# Substitutions in a nanobody against a Solanum MD-2-related protein

The target was an MD-2-related lipid-recognition domain-containing protein from Solanum, possibly just one domain of it.

Target sequence: MRINSDPIEYIVDIENASSKPAVIYCTIGQDVFKRVVLPGVGPNYIDCPITPQGDNKITCDIDLIVLGKLHVHFDLFNFERDRNNCDDGHFCSWEIQEEGVCMGSKTDCKLFFMWNK

Starting nanobody (VHH) sequence: QVQLVESGGGLVQPGGSLRLSCAASGSTFSISIMGWYRQAPGKQRELVAHISSRGYTKYADSVKGRFTISRDNAKNTVYLQMNSLKPEDTAVYYCNEAPGSRWEGGRYYYHPSESWGQGTQVTVSS

The two are predicted to dock like this:
Amino acid sequence: MRINSDPIEYIVDIENASSKPAVIYCTIGQDVFKRVVLPGVGPNYIDCPITPQGDNKITCDIDLIVLGKLHVHFDLFNFERDRNNCDDGHFCSWEIQEEGVCMGSKTDCKLFFMWNK
Amino acid sequence: QVQLVESGGGLVQPGGSLRLSCAASGSTFSISIMGWYRQAPGKQRELVAHISSRGYTKYADSVKGRFTISRDNAKNTVYLQMNSLKPEDTAVYYCNEAPGSRWEGGRYYYHPSESWGQGTQVTVSS
């Protein structure tokens, strides 16, 4: 057990692996951000420090911009759910796909949230 | 304004080694996630490695165990040590400063800008 060391930190990244633009709205504690993520652009990164208050959650609303708009609301990061599922112990990677949003990739998807209409 | 300048590319025999450097200008380097990407002719640009501001790393499966990313925040420089090079590693290698939300001093700061270097050619050929 380490006391007074730097906080344990996870790095969450999200990349648009679909063919359509996506709009990401995420809440991290008191902070909110919005991003347009285009297909073929590299990942967007979010630091997620582990805090004593338990504000170790990133909640997002993602719209895939198609005719009729597709939407998902989910925890992009949840320490209790994810702490043992991140690549190399610190990078928690997500893909926006045609069918939904995946932790991992098409060939190794650990957690999947399907678009709602 | 951030500029990224890569160096250290070249021609090397299979099994050889190269060390790439990326010097960054600008005050945001110490809190940025830095990365190396590569693009072979006719292929899409692909991730090689990332390094967080605190030194956490992630590697593409194809380079894991052979390549090592590191950073020197005092010199605003990120490095890629490439060992056991294969012909499949032939590509233009690009340094990248990634956009995103960074935790610093108890608060989130948003880094909207994404920066890329001009690239450095690595050729692995017998």

Residues are numbered sequentially along each chain, without an antibody numbering scheme. All structures and binding outcomes here came from computation, and none was measured.

The site lay mostly on the target's strands. The nanobody's CDR3 formed backbone hydrogen bonds with target Y45 and D47 and reached target I28, D31, R35 and P49. CDR1 touched target I11 and Y45, while CDR2 spanned a patch including target E9, H90, F91 and S93.

Every substitution was made in the nanobody. Each design was compared with the parent sequence, meaning the best one up to that point.

## Design 1

With P to T at position 99 and S to A at position 101, predicted affinity fell sharply. In the parent, both CDR3 residues had hydrogen-bonded through their backbones to target Y45, and S101 also to target D47. The variant could not be placed reliably, but losing proline's rigidity may have loosened this pairing. The parent was kept.

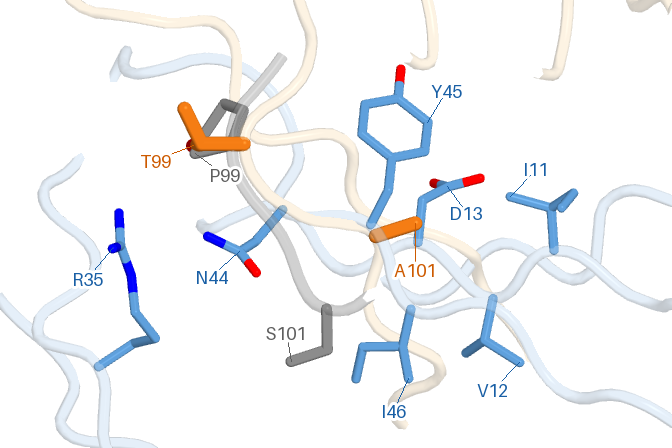
Substitutions at positions 99 and 101, overlaid on the parent pose near target R35, N44, Y45 and I46, with old side chains gray, new ones orange and target residues blue. In every panel, a dashed line is a polar contact in that particular model; only those that persist from model to model count as bonds in the text.

## Design 2

S to P at position 52, together with Y to T at position 108, ranked far worse. Binder S52 had rested against target I11. Binder Y108 had covered target I28, D31 and D47 and hydrogen-bonded to the D47 backbone, a span that threonine is probably too short to cover. No dependable complex emerged, and both substitutions were dropped.

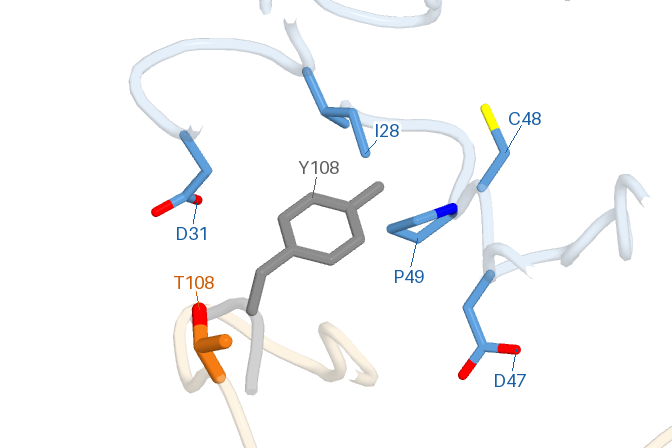
Y to T at position 108, overlaid on the parent pose near target I28, D31, D47 and P49.

## Design 3

This design combined K to R at position 58 with P to T at position 99, and was predicted to bind much more weakly. In CDR2, K58 had lain against target F91 and hydrogen-bonded to target S93. The new binding mode was uncertain. Arginine preserves the charge, so suspicion fell on the threonine shared with design 1, although it was never tested alone. The parent stood.

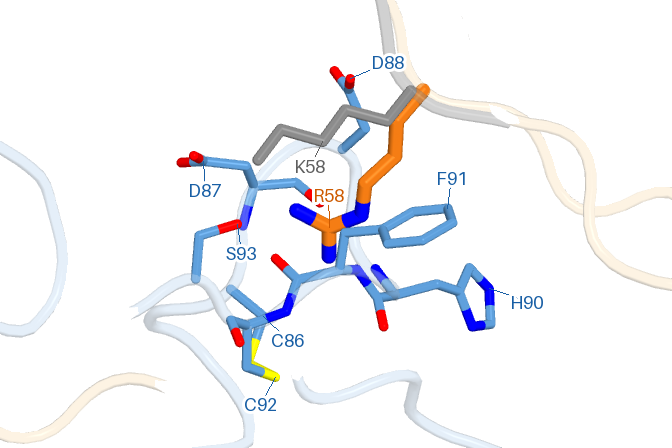
K to R at position 58, overlaid on the parent pose near target D87, F91 and S93.

## Design 4

Predicted affinity rose with R to N at position 54 and P to L at position 112. Binder N54 replaced arginine's salt bridge to target E9 with a hydrogen bond. Binder L112 lay against target R35, where proline had made no lasting contact, and binder Y110 gained contact with target F33. The added packing may have outweighed the lost charge pair. This design became the parent sequence.

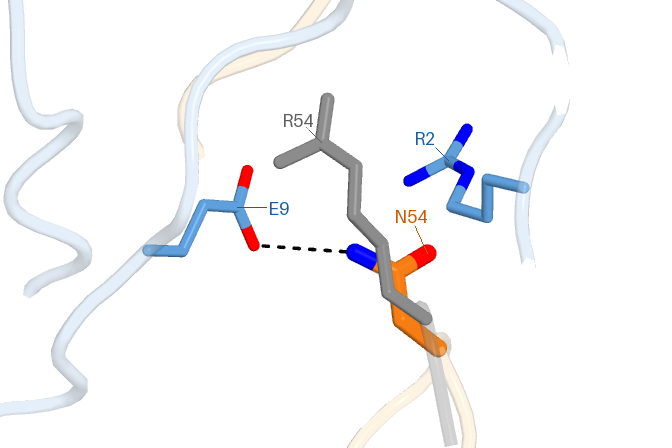
R to N at position 54, with target R2 and E9.

## Design 5

S to N at position 101 and Y to D at position 108 were predicted to impair binding severely. In the parent, S101 supplemented its backbone bonds with a hydrogen bond to target R35, while Y108 lay on target I28 and D31. The variant had no trustworthy placement. Asparagine may have crowded the paired backbones, and aspartate may have been repelled by target D31 and D47. Neither was retained.

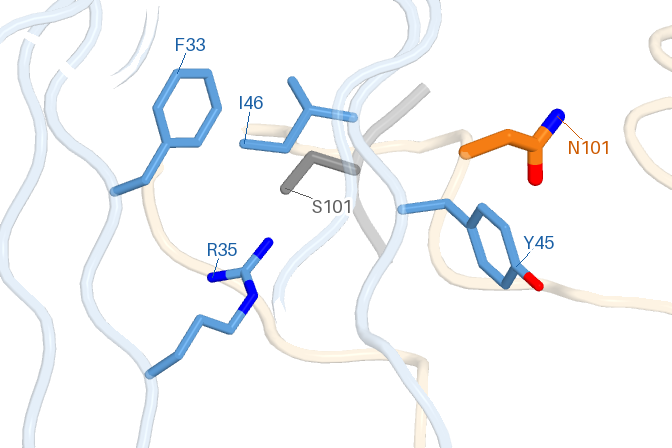
S to N at position 101, with target F33, R35, Y45 and I46.

## Design 6

The design carrying P to V at position 99 and E to L at position 114 ranked worse. Binder L114 packed on target V41 and G42, which glutamate had only grazed. However, V99 lost proline's contact with target N44 and its backbone bond to target Y45. The nanobody shifted, and its W103 lost a bond to target D47. New peripheral contacts apparently could not replace the central pairing, so the parent remained.

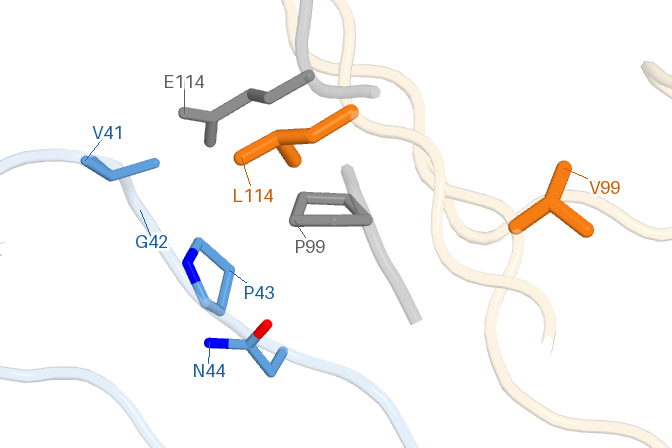
Substitutions at positions 99 and 114, with target V41, G42, P43 and N44.

## Design 7

With G to R at position 100 and H to E at position 111, the nanobody was predicted to bind more tightly. Glycine had scarcely reached the target, whereas R100 packed on target Y45 and formed a salt bridge with target D47. Arginine's long chain and charged tip suit such an aromatic and acidic pair.

Position 111 made no persistent contact before or after, making arginine the likelier contributor, though this was not isolated. Binder W103 also gained contact with target I8, while binder N54 lost its bond to target E9. Both substitutions entered the parent sequence.

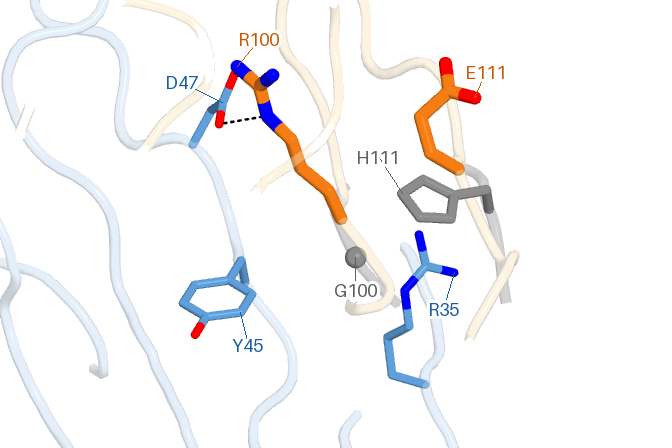
Substitutions at positions 100 and 111, with target R35, Y45 and D47.

## Design 8

Predicted affinity was lower after three substitutions: R to M at position 100, G to E at position 106 and L to N at position 112. Binder M100 still lay against target Y45 but could not form the salt bridge to D47, suggesting that the charge mattered. Binder E106 brought an acid near target D31, and N112 lost leucine's faint contact with target R35. The parent was unchanged.

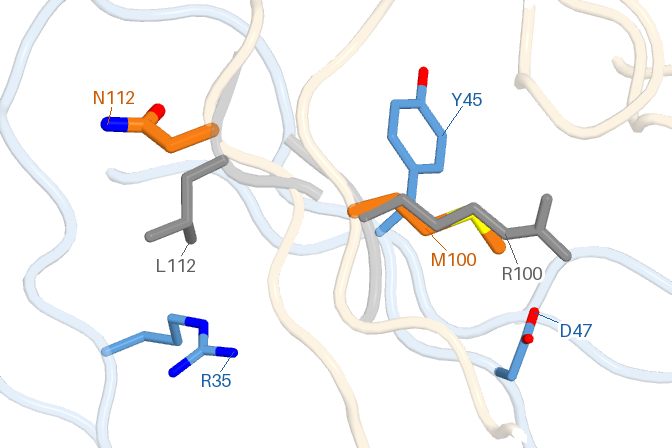
Substitutions at positions 100 and 112, with target R35, Y45 and D47.

## Design 9

I to V at position 33 and H to L at position 50 ranked much worse. The shorter V33 in CDR1 kept contact with target Y45 but lost target I11. In CDR2, L50 still packed on target Y45 and F91, but gave up histidine's hydrogen bond to Y45 and its contact with D13. Hydrophobic contact alone seemed insufficient here, and the design was discarded.

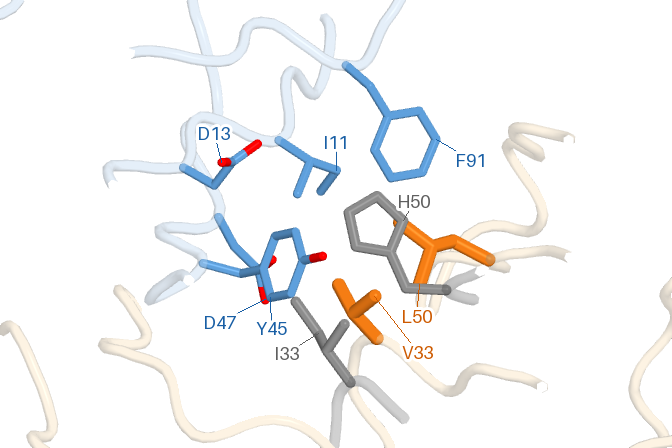
Substitutions at positions 33 and 50, with target I11, D13, Y45 and F91.

## Design 10

A large fall in predicted affinity followed A to L at position 98 and Y to W at position 109. Like alanine, L98 touched target Y45. Binder W109 reached target F33 and R35, where tyrosine had made no stable contact. These contacts belonged to a different pose, however, suggesting that the original arrangement could not accommodate the added bulk. The parent was retained.

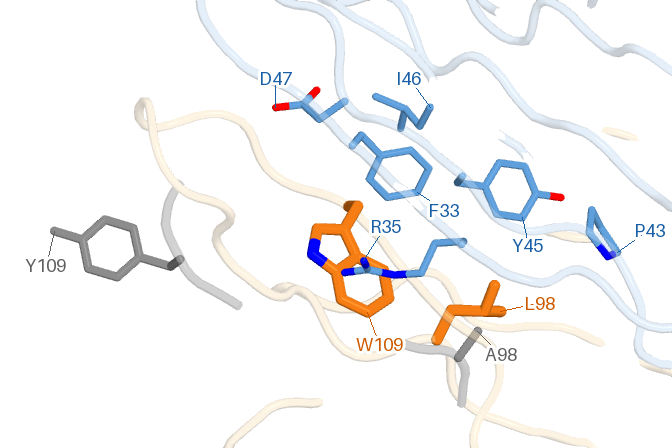
Substitutions at positions 98 and 109, with the parent laid onto the new pose near target F33, R35 and Y45.

## Design 11

Pairing G to Y at position 105 with Y to D at position 108 was predicted to weaken binding greatly. Binder Y105 found no lasting partner. Binder Y108 had packed on target I28, F33, I46 and D47 and bonded to the D47 backbone, but aspartate merely brushed F33 in a shifted pose. As in designs 2 and 5, this largely hydrophobic patch appeared to need the ring. Neither substitution was kept.

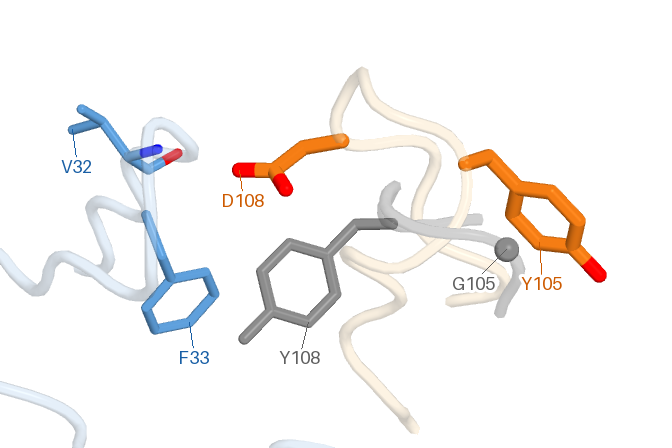
Substitutions at positions 105 and 108, with the parent laid onto the new pose near target V32 and F33.

## Design 12

Predicted affinity dropped with R to K at position 102 and G to P at position 106. Position 102 traded a marginal contact with target D47 for one with target F33, and P106 newly packed on target Q30. The nanobody shifted, and its K58 lost a salt bridge to target D87. Proline may have restricted a turn that needed glycine's flexibility. The parent stayed in place.

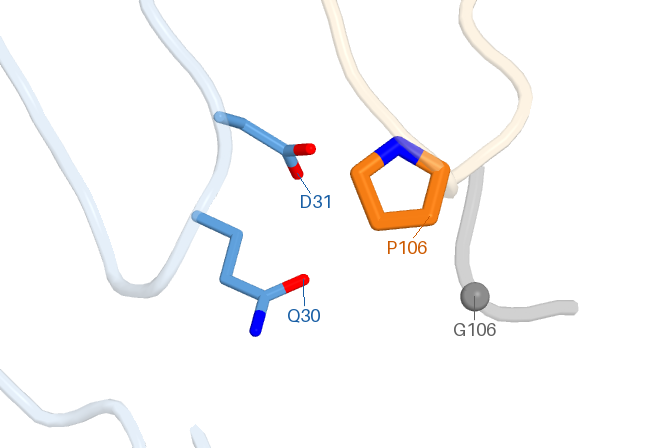
G to P at position 106, with the parent laid onto the new pose near target Q30 and D31.

## Design 13

P to S at position 99 and W to N at position 103 gave a design predicted to bind more weakly. Binder S99 lost the backbone bond to target Y45. Tryptophan had covered target I8, D47 and P49, whereas the small, polar N103 only skimmed target D31 and V32. The pose moved, plausibly because two CDR3 anchors were gone, and the design was set aside.

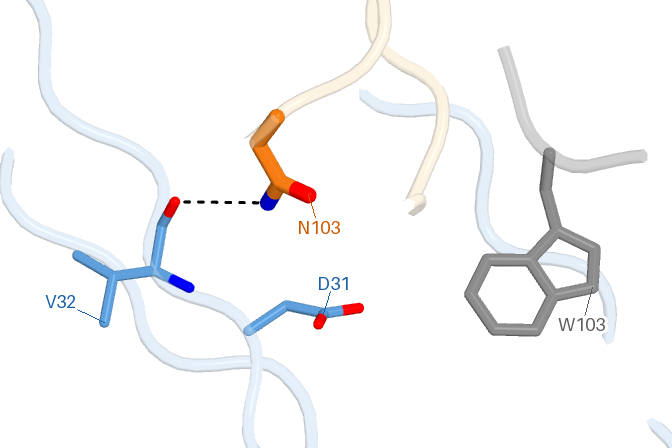
W to N at position 103, with the parent laid onto the new pose near target D31 and V32.

## Design 14

Predicted affinity was higher with S to T at position 52, A to P at position 98 and L to P at position 112. Binder T52, with its extra methyl group, packed on target I11 and F91, which serine had hardly reached. Binder P98 kept the contact with target Y45 and may have stiffened the loop without leucine's bulk. Position 112 returned to its starting residue and no longer brushed target R35, so that contact seemed dispensable. All three passed into the parent sequence.

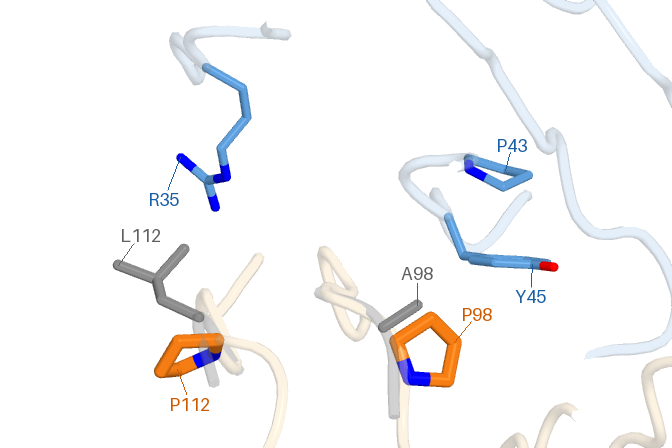
Substitutions at positions 98 and 112, with target R35, P43 and Y45.

## Design 15

T to K at position 52, combined with S to G at position 101, ranked far worse. Binder K52 gained a salt bridge to target D13 but lost target I11. Binder G101 preserved the backbone bonds, yet lost serine's hydrogen bond to target R35 and its contact with I46. The pose shifted, separating binder Y56 from target E9 and H90. The new charge pair apparently did not compensate, and the parent was kept.

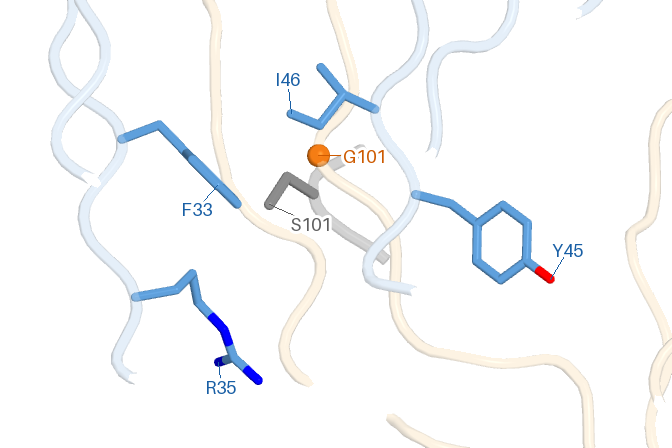
S to G at position 101, with target F33, R35, Y45 and I46.

## Design 16

Predicted affinity fell steeply with Y to R at position 56 and G to P at position 106. Binder Y56 had packed on target E9 and H90, while G106 had only brushed target D31. With no reliable pose, contacts could not explain the result, although design 12 had also lost ground with this proline. Both substitutions were dropped.

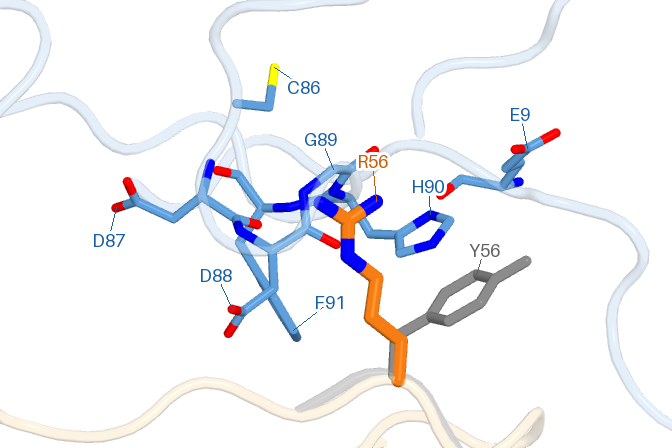
Y to R at position 56, overlaid on the parent pose near target E9, D88, H90 and F91.

## What the predictions favored

Design 14 was the best overall, with a confidently modelled interface and a predicted affinity far above the start. It differed from the starting nanobody by T52, N54, P98, R100 and E111.

Final sequence: QVQLVESGGGLVQPGGSLRLSCAASGSTFSISIMGWYRQAPGKQRELVAHITSNGYTKYADSVKGRFTISRDNAKNTVYLQMNSLKPEDTAVYYCNEPPRSRWEGGRYYYEPSESWGQGTQVTVSS

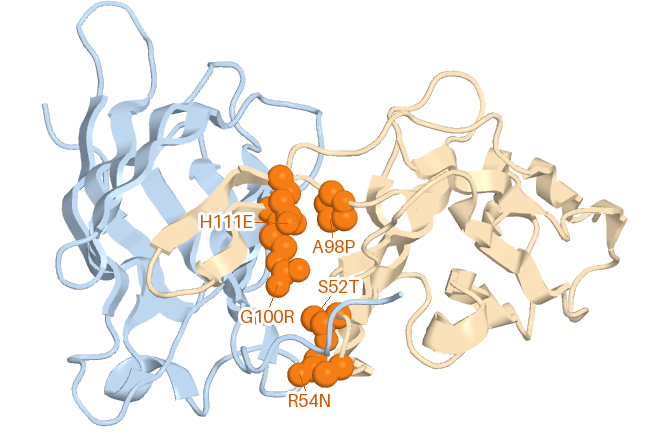
The whole final complex, with the target pale blue, the nanobody pale orange and side chains that differ from the start as orange spheres.

Because substitutions always came in groups, the preferences at individual positions remain inferences. The predictions favored a CDR3 paired backbone to backbone with target Y45 to D47. That meant compact, rigid prolines at binder positions 98 and 99, a long positive side chain at 100 for target D47, and a small hydroxyl at 101 for target R35. Large aromatics at binder positions 103 and 108 covered the surface around target I8, I28, F33 and P49.

Around target I11, Y45 and F91, the predictions favored isoleucine at binder position 33, a hydrogen-bonding histidine at 50 and a small branched residue at 52. Binder Y56 and K58 completed the interface at target H90, D87 and S93.

The predictions argued against replacing binder P99, S101 or G106, trading the contacting aromatics for small polar or charged residues, and adding bulk at position 98. A new contact was generally a poor bargain when it displaced the existing ones.